Student: The target is a DUF6970 domain-containing protein from Dokdonella sp., possibly just one domain: MKPAMTLATLFAAILAGPSACATNRPMQAEWVAQMIARFEAEPVANPPRRILRYRYRDQFVYYVPPSCCDQPSTLYDAKGKVLCAPDGGLTGRGDGRCTDFREKRSNESLVWSDVRKR

The starting binder is a nanobody: QVQLVESGGGSVQAGGSLRLSCAASGQIDDDYVFGWFRQAPGKEREGVAALLRRSGITYYADSVKGRFTVSLDNAKNTVYLQMNSLKPEDTALYYCAAVKSLGALSLYEKRYDYWGQGTQVTVSA

Computed backbone of the complex, before any changes:
């Protein structure tokens, strides 16, 4: 009787599963969704919180405006790591690491905005 | 649980106007957000406008701001997209979408649970 050869083909299907490119989708969704859930669990802020997505430095980045006048903003990379504070803070100029953000960003999209009444 | 059916698409010359309709049915309460999205040939689907049912608060993509208006007729459970000053770059398949939200707006398509099948808009030069 011929050997059972089904196991080798099943193992190859796992390797041919969604390419590594496709896996970035789930990671983006999870950390952004967690940030949204945290904001939704808090009382509505003044000003209300929001999350914007841009193209910047050849990647998608996520911008969270300052929570208030003197607070810094936060810019996240696609994996949810902080890149910089492009603006906000006492001077309005952030941490100096992304001084070209306003000039070089493109493709603005609203990811999430809190519109609850205070 | 929610069904959405778009209508009102068609062909129009640049500078013209169209009004799209999205008839919504099912279990929809005031915490629903409606969105309009579009996909041009060879491009990714993009958000156009959103409206929160409870308050009527709206948001528009920069590319359509001042030209497009989203509105809701609560009696008919119908969302409209009035499109004025149409341009060839507005040519796309337009989708209505909906999601139950806890007071949030979004033009991010992955936030939306319910989708219509789309209506074609073609704007000729």
């Amino acid at each position: 009787m011929k050997p059972a050869m089904t196991l080798a083909t099943l193992f190859a299907a796992i390797l041919a599963g969604p390419s590594a490119c496709a896996t970035n989708r789930p990671m983006q969704a999870e950390w952004v969704a967690q940030m949204i859930a945290r904001f939704e669990a808090e009382p509505v802020a003044n000003p209300p919180r929001r999350i914007l997505r841009y193209r910047y430095r050849d990647q998608f980045v996520y911008y969270v405006p300052p929570s208030c006048c003197d607070q810094p903003s936060t810019l996240y990379d696609a994996k949810g790591k902080v890149l910089c504070a492009p603006d906000g803070g006492l001077t309005g100029r952030g941490d100096g690491r992304c001084t070209d953000f306003r000039e070089k960003r493109s493709n603005e999209s609203l990811v999430w905005s809190d519109v609850r009444k205070r | 649980q929610v069904q959405l059916v778009e209508s009102g698409g068609g062909s129009v010359q640049a500078g013209g106007s169209l009004r799209l309709s999205c008839a919504a049915s099912g279990q929809i309460d005031d915490d629903y957000v409606f969105g309009w999205f579009r996909q041009a040939p060879g491009k990714e689907r993009e958000g156009v406008a959103a409206l929160l049912r409870r308050s009527g608060i709206t948001y528009y993509a920069d590319s359509v701001k001042g030209r497009f208006t989203v509105s809701l007729d609560n009696a008919k459970n119908t969302v409209y997209l009035q499109m004025n000053s149409l341009k060839p770059e507005d040519t796309a398949l337009y989708y209505c979408a909906a999601v139950k939200s806890l007071g949030a707006l979004s033009l991010y398509e992955k936030r939306y649970d319910y989708w219509g099948q789309g209506t074609q808009v073609t704007v000729s030069a």

Where do they meet?

Tutor: The binder's CDR3 loop runs along target residues L110 to R116, hydrogen-bonding to their backbone, while binder R111 reaches I36 and E40 on a target helix. Numbering is sequential along each chain, with no antibody scheme. All structures and outcomes here are computed predictions, unconfirmed by experiment.

Student: What does A104G/L105I do in CDR3?

Tutor: A104 rests against target W112, while L105 makes a backbone hydrogen bond with target S113 and contacts V115. Predicted binding is much stronger, and this variant becomes the running best. G104 only grazes the target and I105 keeps the bond. Binder Y108 trades its backbone bond to target L110 for contacts with E30 and V32. Glycine may let the loop settle better, though neither substitution is tested alone.

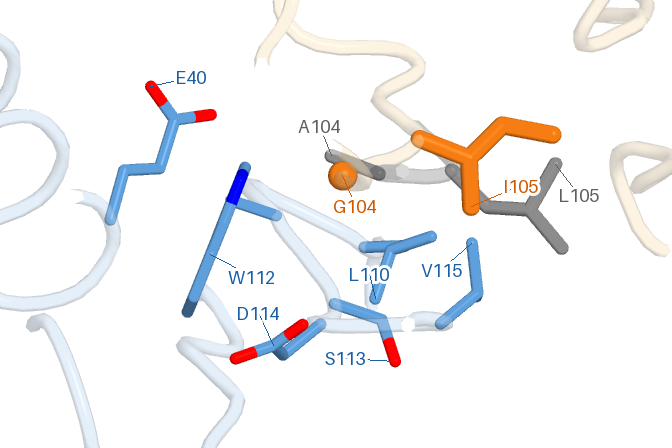
A104G/L105I near target W112, S113 and V115, with old side chains gray, new ones orange and target residues blue. Throughout, dashed lines are the polar contacts of just the one model drawn; the description keeps to bonds found in a majority of the models.

Student: And G104F/I105L?

Tutor: G104 lies lightly against target E40 and W112 through V115, and I105 bonds to target S113. The modelled interaction gets much weaker. No reliable placement emerges, so crowding by phenylalanine is only a guess.

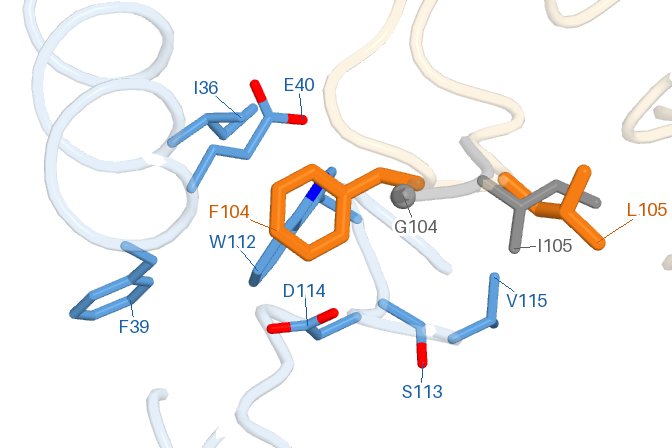
G104F/I105L overlaid on the earlier pose, near target E40, W112 and V115.

Student: What about L102F/G104D?

Tutor: In CDR3, L102 leans on target E40, which G104 also skims. This variant underperforms badly in silico. Its position is uncertain, but aspartate might add unwelcome bulk and negative charge near target E40 and D114.

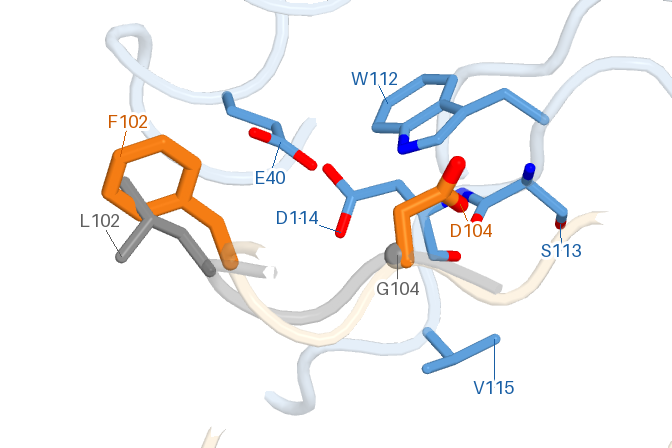
L102F/G104D overlaid on the earlier pose, near target E40 and D114.

Student: How does L52V fare in CDR2?

Tutor: L52 just brushes target V115. Predicted binding is stronger, so V52 joins the running best. Valine's contact is equally marginal, leaving the gain unexplained.

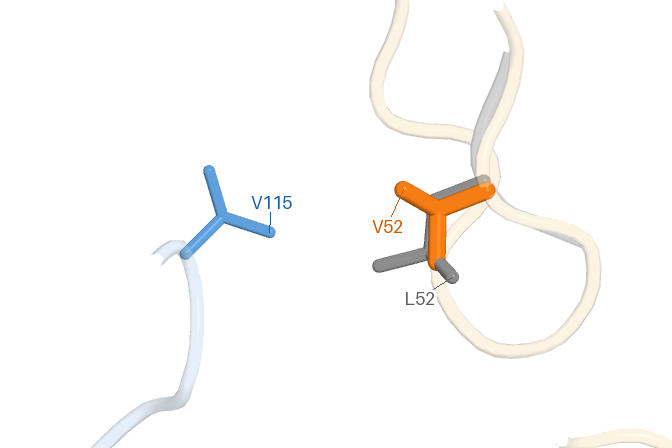
L52V beside target V115.

Student: What happens with V52I/G104A?

Tutor: V52 and G104 both make only glancing contact around target V115. The modelled interaction gets far weaker. A104 presses on target W112 again, while binder S101 loses a hydrogen bond to target E40 and binder I105 loses its packing against target V115. The added methyl may displace the loop, although I52 could contribute.

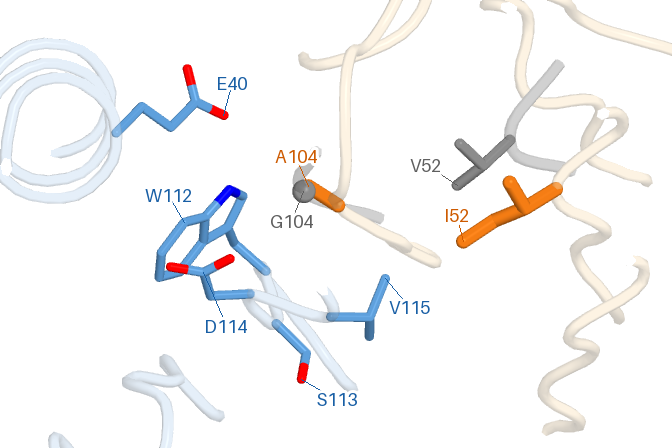
V52I/G104A near target E40, W112 and V115.

Student: And Y59W, also in CDR2?

Tutor: Y59 sits against target L110. The variant underperforms in silico. Tryptophan keeps that contact, and binder framework residue E44 gains one with target F60, so the contacts don't explain the decline.

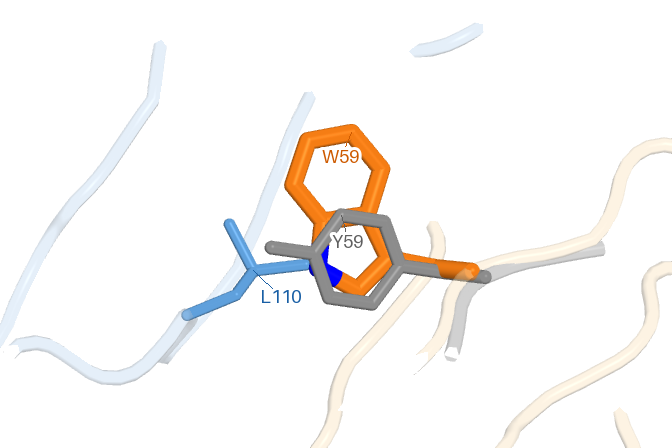
Y59W beside target L110.

Student: What does G103E do in CDR3?

Tutor: G103 shares a backbone hydrogen bond with target V115. Predicted binding is much weaker. The bond survives, but glutamate lies against target E40 and R116, and binder S101 and Y108 lose their hydrogen bonds to target E40 and E30. Added bulk and repulsion from E40 probably disturb the loop.

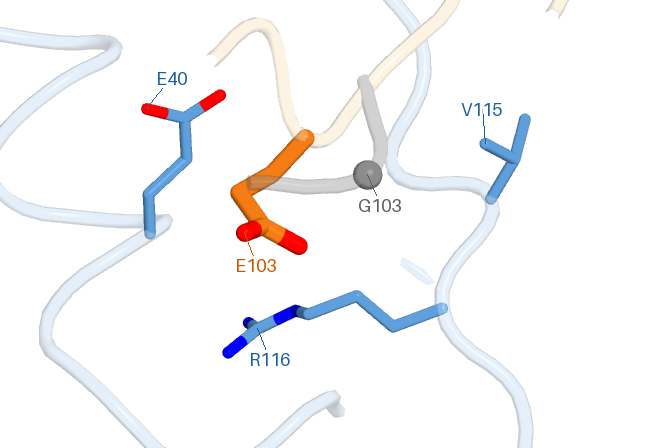
G103E among target E40, V115 and R116.

Student: How about L102Y/R111F?

Tutor: L102 now only grazes target E40 and R116, while R111 contacts target I36 and forms a salt bridge with E40. The modelled interaction gets much weaker. Y102 stays peripheral, and F111 meets target W112 but cannot bond to E40. Losing that polar link is a plausible cause.

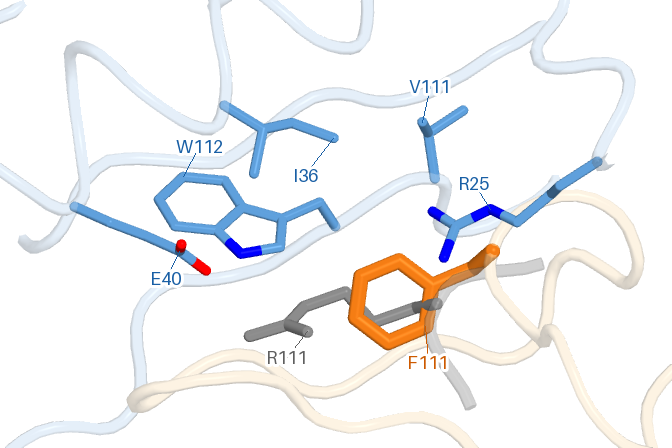
R111F near target I36, E40 and W112.

Student: And G104K/I105F?

Tutor: G104 skims the target around W112, while I105 bonds to target S113 and nestles against V115. This variant underperforms by a wide margin in silico. There is no dependable pose, but two larger side chains may not fit where the backbones pair.

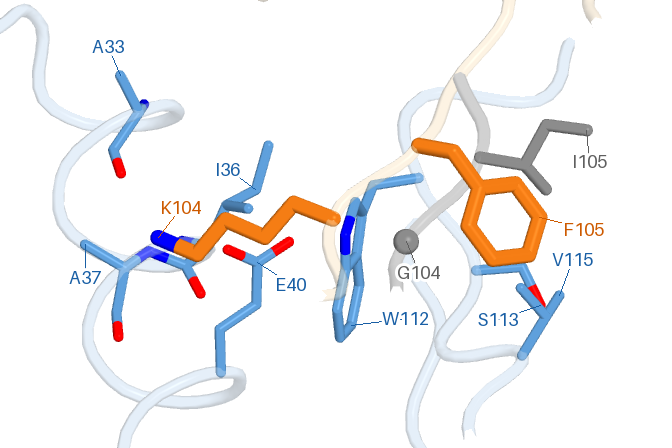
G104K/I105F overlaid on the earlier pose, near target E40, W112 and V115.

Student: What comes of Y59W/Y108N?

Tutor: Y59 contacts target L110. In CDR3, Y108 hydrogen-bonds to target E30 and lies against target V32, Y62 and V111. Predicted binding is far weaker. W59 still meets L110, and N108 bonds to that residue's backbone, but the ring's contacts vanish, as do the links from binder S101 and R111 to target E40. Since Y59W alone costs less, removing the ring probably adds to the damage.

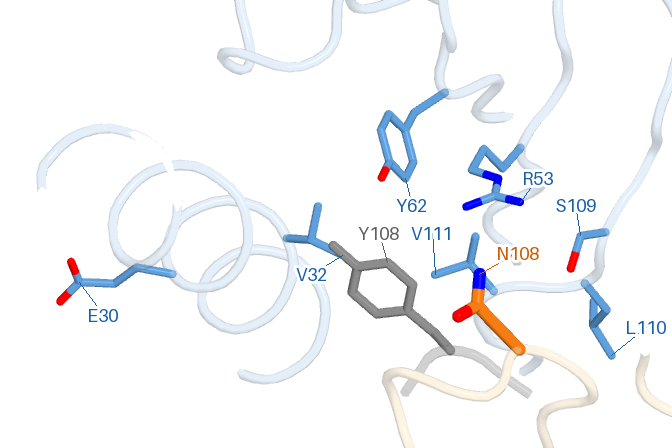
Y108N near target E30, V32, Y62 and V111.

Student: What about Y108F/K110N?

Tutor: Y108 has those same contacts, and its CDR3 neighbor K110 rests on target E30. The modelled interaction gets weaker. F108 touches target R53 and V111 and bonds to the L110 backbone, while N110 meets target R25. Both positions lose target E30, which may account for the drop.

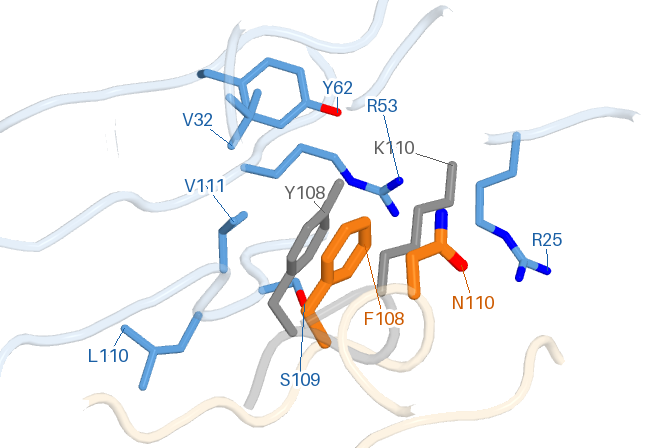
Y108F/K110N near target R25, R53 and V111.

Student: And S101R/Y108F?

Tutor: The CDR3 residues S101 and Y108 hydrogen-bond to target E40 and E30, respectively. The variant underperforms heavily in silico. F108 still contacts target V32 and V111, but R101 hardly reaches E40, so opposite charges don't guarantee a salt bridge. Losing both hydrogen bonds may be responsible.

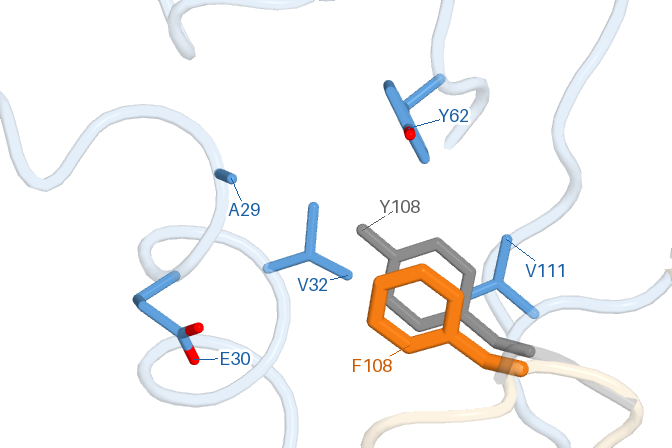
Y108F near target E30, V32 and V111.

Student: What does G104Y do?

Tutor: G104 has only faint contact with target E40 and W112 through V115. Predicted binding is much weaker. Tyrosine lies against W112, while binder S101 and Y108 lose their bonds to target E40 and E30. This lone substitution suggests that a side chain here pushes the loop out of place, consistent with every other replacement of G104.

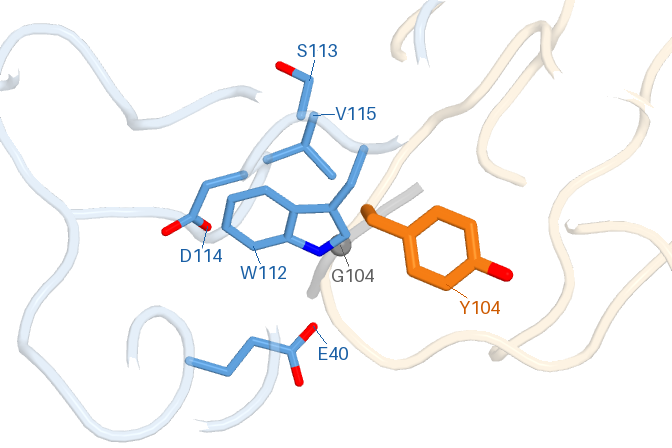
G104Y near target E40 and W112.

Student: How does L102I/S106A fare?

Tutor: L102 brushes target E40 and R116, while S106 in CDR3 hydrogen-bonds to the backbone of target V111 and touches W112. The modelled interaction gets far weaker. The binder cannot be placed with confidence. Alanine lacks serine's hydroxyl, a likely cost, though I102 may also matter.

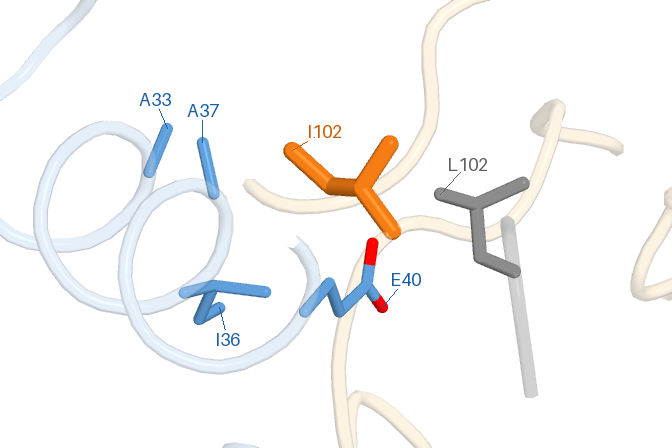
L102I overlaid on the earlier pose, near target I36, A37 and E40.

Student: And L102K/R111Y?

Tutor: L102 sits loosely by target E40 and R116, and R111 has its contact with target I36 and salt bridge to E40. This variant outperforms the running best in silico and replaces it. K102 lies against target E40, while Y111 contacts target I36 and W112 and hydrogen-bonds to E40, although binder S101 loses its own bond there. Unlike phenylalanine, tyrosine offers both a ring and a hydroxyl, and lysine may restore positive charge near E40. Their separate contributions are unknown.

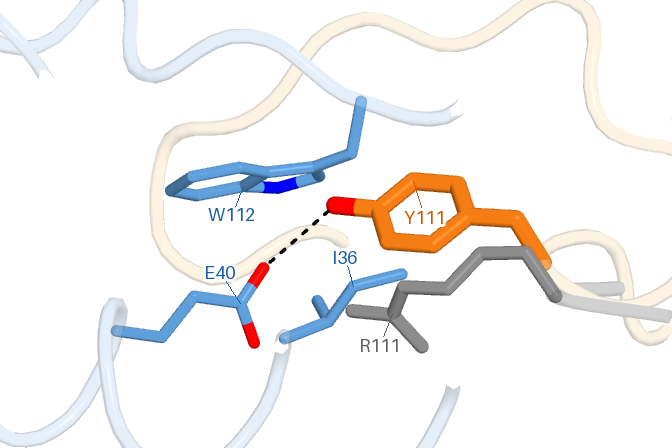
R111Y among target I36, E40 and W112.

Student: Which design is best overall?

Tutor: The one carrying L52V/L102K/A104G/L105I/R111Y, whose predicted binding is far stronger than the starting design's, with a confidently modelled interface: QVQLVESGGGSVQAGGSLRLSCAASGQIDDDYVFGWFRQAPGKEREGVAALVRRSGITYYADSVKGRFTVSLDNAKNTVYLQMNSLKPEDTALYYCAAVKSKGGISLYEKYYDYWGQGTQVTVSA

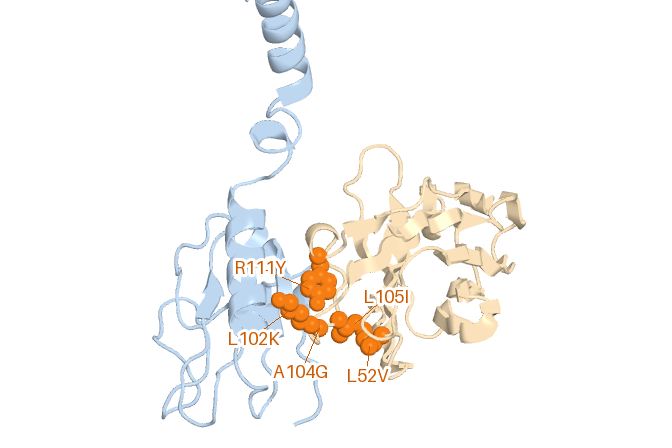
The final complex, with the target pale blue, the binder pale orange and side chains that differ from the start as orange spheres.

Student: So what does this target want from a binder?

Tutor: The predictions favor a CDR3 that pairs with the target's backbone, with binder G103, I105 and L107 bonding to target V115, S113 and L110, and the hydroxyl of binder S106 reaching target V111. They favor glycine at binder positions 103 and 104, apparently because room is tight.

Around that core, they favor tyrosine at binder 108, against target V32 and V111, and tyrosine at 111 together with lysine at 102, covering target I36 and W112 while giving E40 a polar partner. In CDR2, valine is preferred to leucine at 52, and tyrosine to tryptophan at 59.

They argue against added bulk or negative charge at binder 103 and 104, and against leaving target E40 without a partner. Removing the hydroxyl at binder 106 or 108 also looks unfavorable, though that evidence comes only from paired substitutions.